An isoleucine in a loop near the N terminus of the target, the Clostridium flagellar assembly factor FliW, meets both CDR2 and CDR3 of the starting nanobody. The site also includes a hydrophobic patch and a serine- and lysine-bearing loop that faces CDR1. All structures and binding changes described here are computed, not measured.

Target sequence: MELISPIHGKIQYKKEEVITFKKGIPGCEEYKTYVIKEIEESPFKILQSVQNNELAFIIISPFYVIEDYEIKLSGEIIKNIKIENQKDVMIYSIVNVSSKVENITTNLRAPLVLNIKEKFGEQLIVDKDVYKIKHPLM

Starting nanobody: EVQLVESGGGLVQAGGSLRLSCVASGITYNMLAMAWYRQPPGNERDWVATILAFYTSYADSVKGRFTVSRDNAKNTLYLQMNSLEPEDTATYYCWDQNAFIWGQGTLVTVSS

Residues are numbered sequentially along each chain, not by an antibody scheme.

Checked in silico, N30D looks like an upgrade on the starting binder. In CDR1, Asp30 keeps the asparagine's hydrogen bonds to the backbone of target Ser99 and Val101, and trades one to the backbone of target Lys100 for a salt bridge with that lysine. The charge pairing plausibly outweighs repulsion from nearby target Glu102. This variant becomes the working design.

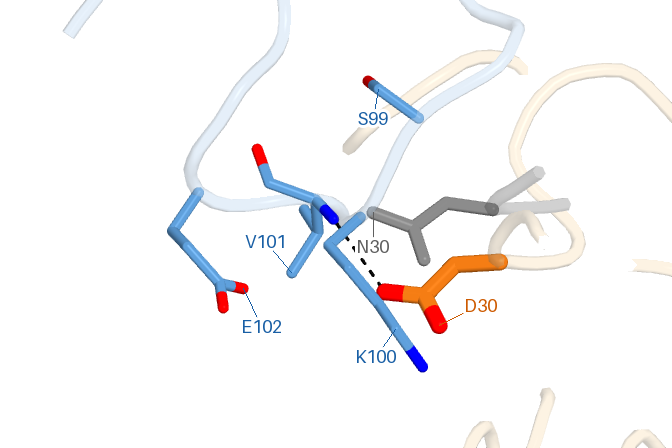
N30D beside target Ser99, Lys100, Val101 and Glu102, with the old side chain gray, the new one orange and target residues blue. Each close-up shows one of several predicted models, with close polar atoms joined by dashes; the text follows the consensus of the predictions, so the two can differ.

Against the working design, T28D+A33W wins on predicted affinity. In CDR1, Ala33 touches only target Val97, whereas Trp33 packs against Phe44, Ile58, Val95, Val97 and Ile104 and hydrogen-bonds to the Val97 backbone. Binder position 28 only grazes the target before and after. Other contacts shift, and binder Lys63 loses its salt bridge to target Glu40. Fuller coverage of the hydrophobic patch is a likely benefit, although neither swap is tested alone. Both are carried forward.

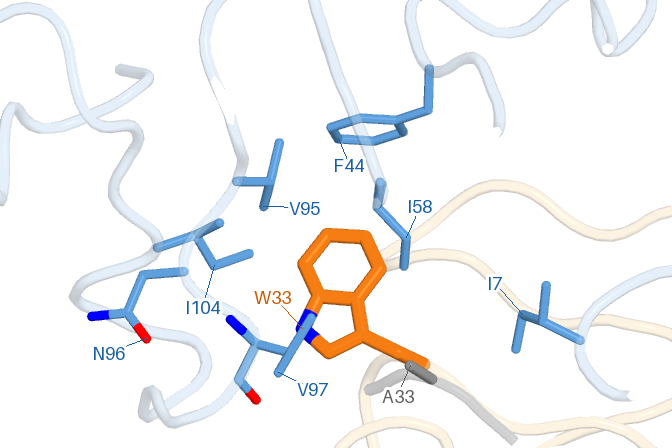
A33W with target Phe44, Ile58, Val95, Val97 and Ile104.

The N98Q variant's affinity is estimated to be far lower than that of the working design. Asn98 in CDR3 rests against target Val97 and Ser98. Glutamine offers the same amide on a longer stem, yet the binder can no longer be placed reliably, which suggests little room for the extra methylene.

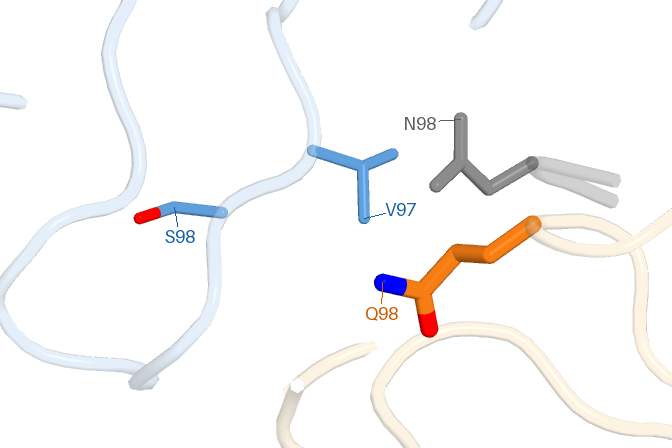
N98Q with target Val97 and Ser98.

Q97N seems to diminish predicted affinity sharply. Gln97, also in CDR3, contacts target Ile7, the loop isoleucine, and hydrogen-bonds to the backbone of target Ala56. The shorter asparagine may fail to reach these partners, though the modelled complex is too uncertain to show it.

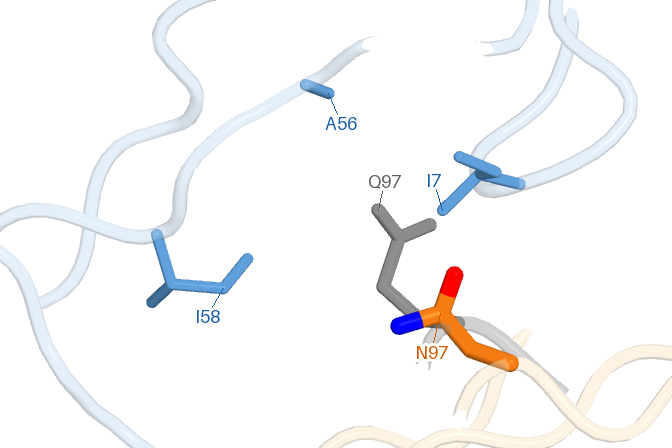
Q97N with target Ile7, Ala56 and Ile58.

Introduced into this binder, Y29H is a major setback for modelled binding. Tyr29 in CDR1 lies along target Ser98 and Ser99. With the smaller, more polar histidine ring, no dependable binding mode emerges in this background, so the cause remains open.

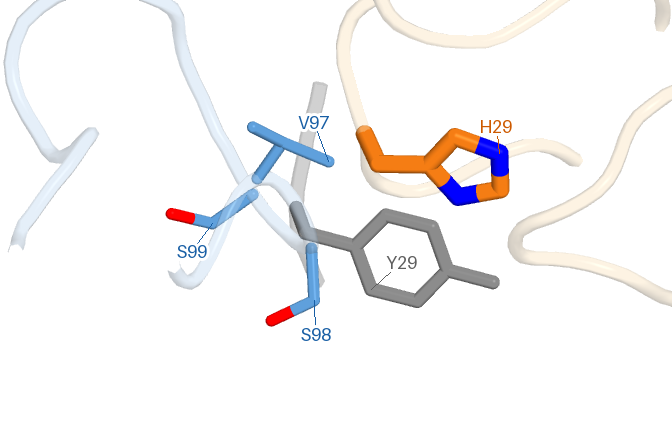
Y29H with target Val97, Ser98 and Ser99.

In silico, A53I looks like a steep downgrade. Ala53 in CDR2 sets its methyl group against target Phe44. Isoleucine adds branched hydrophobic bulk there, but this design yields no trustworthy complex from which to read the reason for the loss.

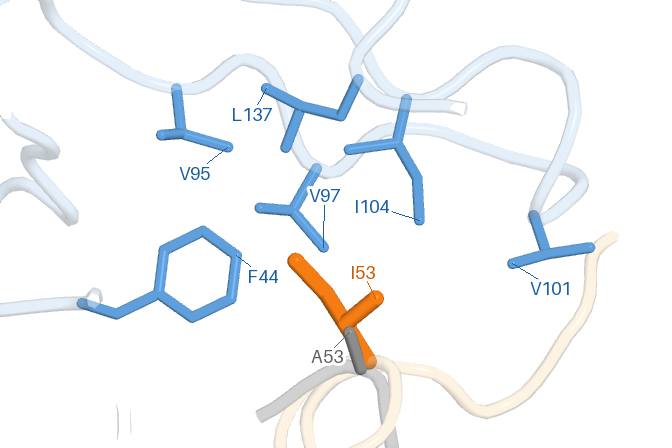
A53I with target Phe44, Val95, Val97, Val101 and Ile104.

Compared with the working design, Y29N+A35Y loses heavily on computed affinity. These CDR1 swaps remove the ring that covers target Ser98 and Ser99 and put a large ring where Ala35 meets target Ile7. Lost packing or crowding could each be responsible, and the binder's placement is unresolved.

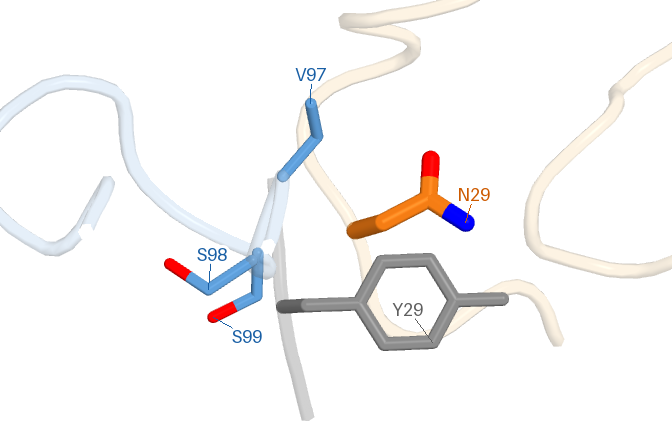
Y29N with target Val97, Ser98 and Ser99.

The affinity of the D30P variant is estimated to fall far below that of the working design. Binder Asp30 makes a backbone-to-backbone hydrogen bond with target Ser99 and also bonds to the backbone of Val101. Pro30 still touches target Ser99, Lys100 and Val101 but forms neither bond. Proline lacks both a backbone NH and a polar side chain, so packing alone appears insufficient at this loop.

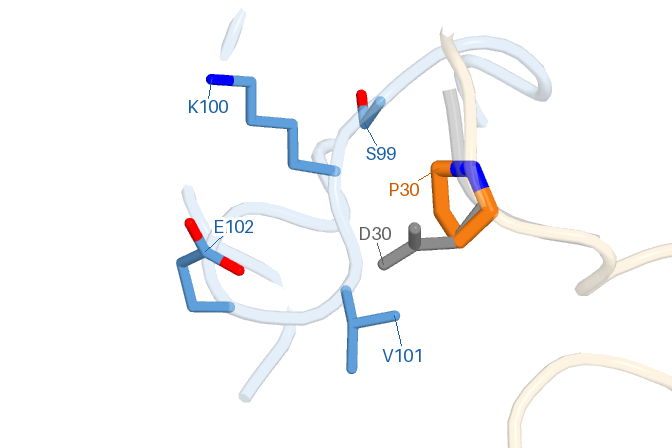
D30P with target Ser99, Lys100, Val101 and Glu102.

L52V seems to leave predicted affinity intact. In CDR2, valine keeps the leucine's contacts with target Ile7 and Phe44 and adds Ile39. Elsewhere, binder Phe100 gains target Glu54, while binder Ala35 and Trp47 part from target Ile7 and His8, respectively. The changes apparently cancel, and Leu52 stays.

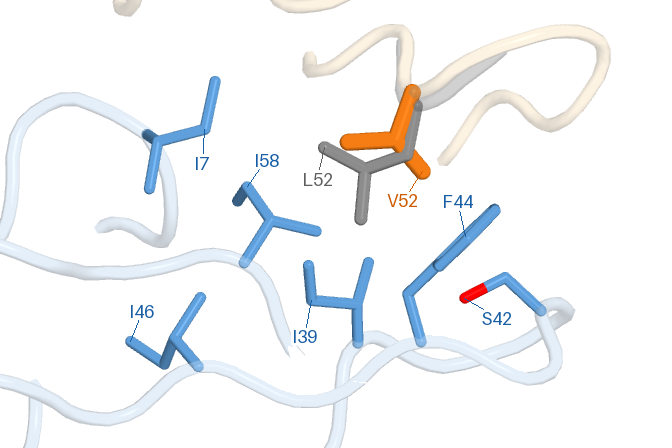
L52V with target Ile7, Ile39, Phe44 and Ile58.

Introduced together, Y29H+F100K are an improvement for modelled binding. His29 keeps the tyrosine's contact with target Ser98, and binder Leu32 takes over Ser99. At binder position 100 in CDR3, phenylalanine and lysine alike only brush target Glu54. Because Y29H alone fares badly on the same working design, F100K makes the difference here, though its effect without His29 is unknown. Attraction to Glu54 is conceivable, but the contacts do not explain the reversal. Both swaps join the working design.

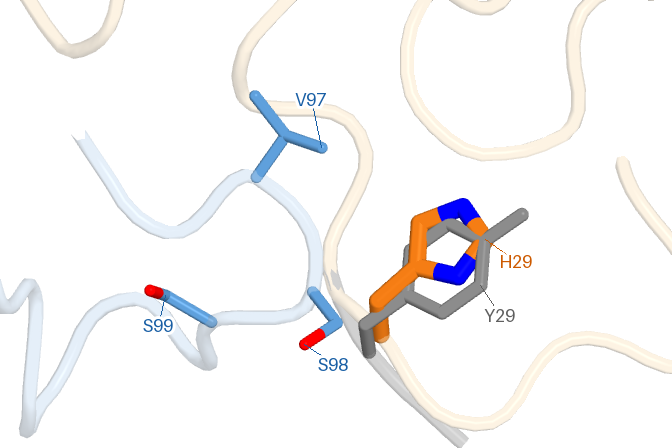
Y29H, from the Y29H+F100K design, with target Val97, Ser98 and Ser99.

Checked computationally, Y55R+W95I looks like a severe downgrade. Tyr55 in CDR2 covers target Ser42, Pro43 and Phe44, and Trp95 in CDR3 covers target Pro6, Ile7 and Glu54. Aromatic faces pack well against proline, and a flexible arginine and a smaller isoleucine may be poor substitutes. No reliable complex forms in the model, and the two effects cannot be separated.

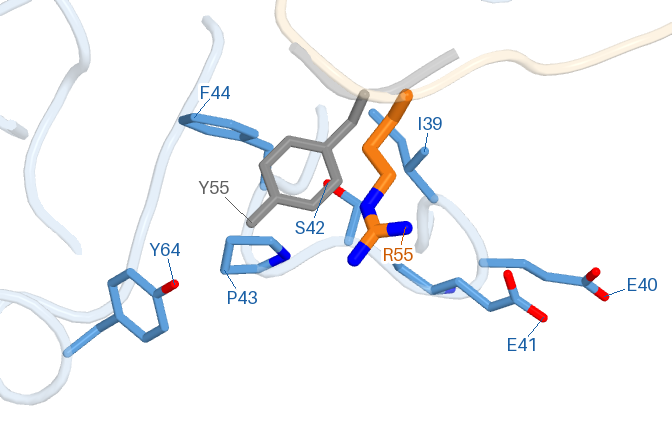
Y55R with target Glu41, Ser42, Pro43 and Phe44.

Against the working design, H29T loses by a wide margin on predicted affinity. Binder His29 leans on target Ser98, and with threonine the docking becomes uncertain. A flat ring may suit this position better than a short branched side chain, although histidine's mixed results show that a ring is no guarantee.

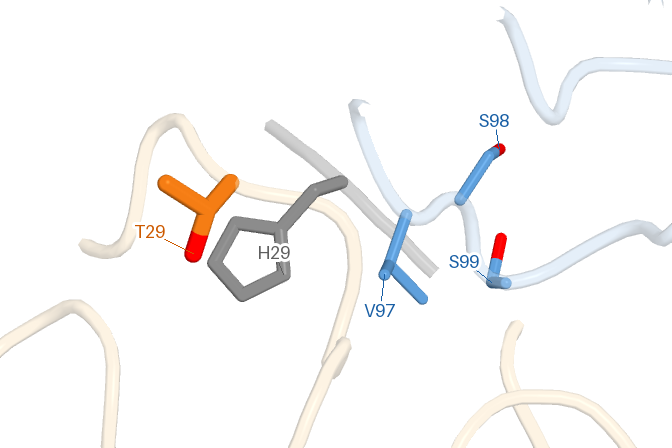
H29T with target Val97, Ser98 and Ser99.

With A53I applied to the current working design, affinity is estimated to be higher. Where binder Ala53 reaches only target Phe44, Ile53 also reaches Val97 and Ile104. Binder Trp33 shifts off target Phe44 and Val95 and onto Ile7, so the two side chains appear to share out the hydrophobic surface. The same swap fares far worse before Y29H+F100K is present, which makes its benefit dependent on background, for reasons the contacts leave unclear. Ile53 is carried forward.

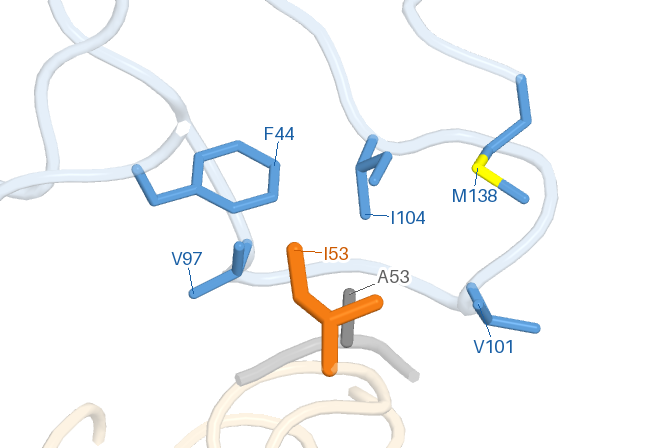
A53I with target Phe44, Val97, Val101, Ile104 and Met138.

W33Y seems to diminish computed affinity greatly. Binder Trp33 now sits among target Ile7, Ile46, Ala56, Phe57, Ile58 and Val97 and hydrogen-bonds to His8. Tyr33 retains only Val97, and binder His29, Ile53 and Phe54 also lose contacts. The larger indole probably fills this space in a way that a single ring cannot.

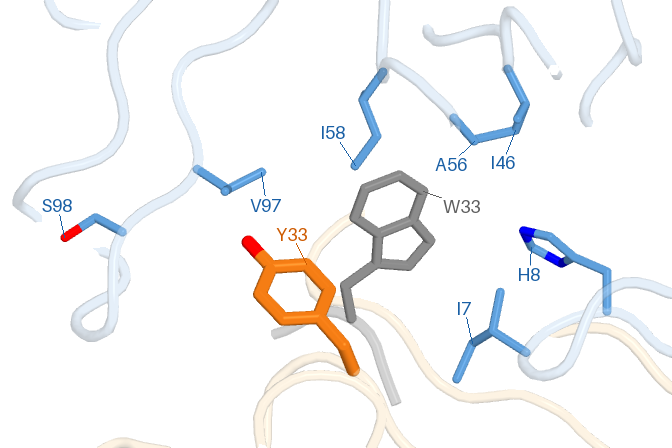
W33Y with target Ile7, His8, Ile46, Ala56, Ile58 and Val97.

Introduced into this binder, L52I+S57D is a neutral change for predicted binding. In CDR2, Leu52 at this stage touches target Ile58, and Ile52 adds His8, Ile39 and Ile46. Binder Ser57 has no lasting contact, and Asp57 only skims target Lys37. Framework Tyr37 gains a hydrogen bond to the backbone of target Gly9. The added contacts bring no evident net benefit, and neither swap is kept.

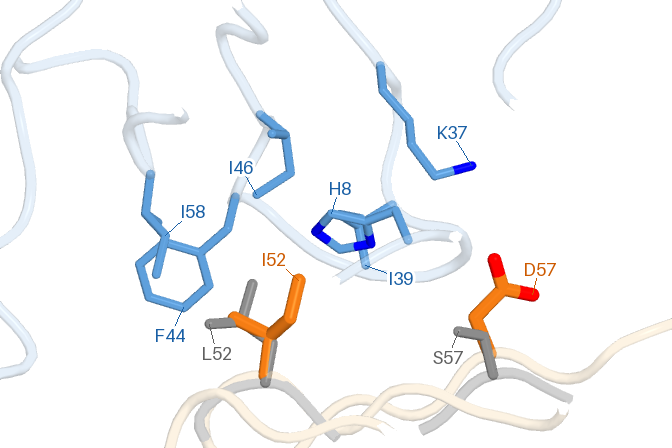
L52I+S57D with target His8, Lys37, Ile39, Ile46 and Ile58.

The best design overall is T28D+Y29H+N30D+A33W+A53I+F100K. It is predicted to bind far better than the starting nanobody, and its interface is modelled with confidence.

Final nanobody: EVQLVESGGGLVQAGGSLRLSCVASGIDHDMLWMAWYRQPPGNERDWVATILIFYTSYADSVKGRFTVSRDNAKNTLYLQMNSLEPEDTATYYCWDQNAKIWGQGTLVTVSS

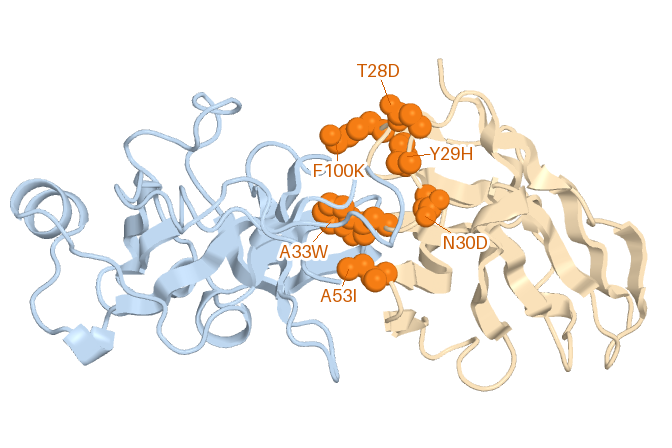
The whole final complex, with the target pale blue, the binder pale orange and side chains that differ from the start as orange spheres.

The predictions favor a binder that covers the hydrophobic surface formed by target Ile7, Phe44, Ile58, Val97 and Ile104. Tryptophan at binder position 33 is central to this, and isoleucine at 53 helps once binder His29 and Lys100 are present. Position 52 is more permissive, accepting leucine, valine or, alongside S57D, isoleucine. Aromatic Tyr55 and Trp95, tested only as a pair, are best kept against target Pro43 and Pro6. Binder Tyr37, Trp47 and Thr50 also hold the target's N-terminal segment but are never varied.

Along the target loop from Val97 to Val101, the predictions favor hydrogen bonding and a close fit: aspartate at binder position 30, asparagine at 98, and at 29 either tyrosine or histidine accompanied by binder Lys100. Beside target Ile7 they prefer glutamine at binder position 97. They argue against proline at 30, tyrosine at 33, threonine at 29, the Y29N+A35Y pair, and changing the length of the amides at 97 and 98. Since Y29H and A53I each reverse with their background, a swap is best judged within the design that will carry it.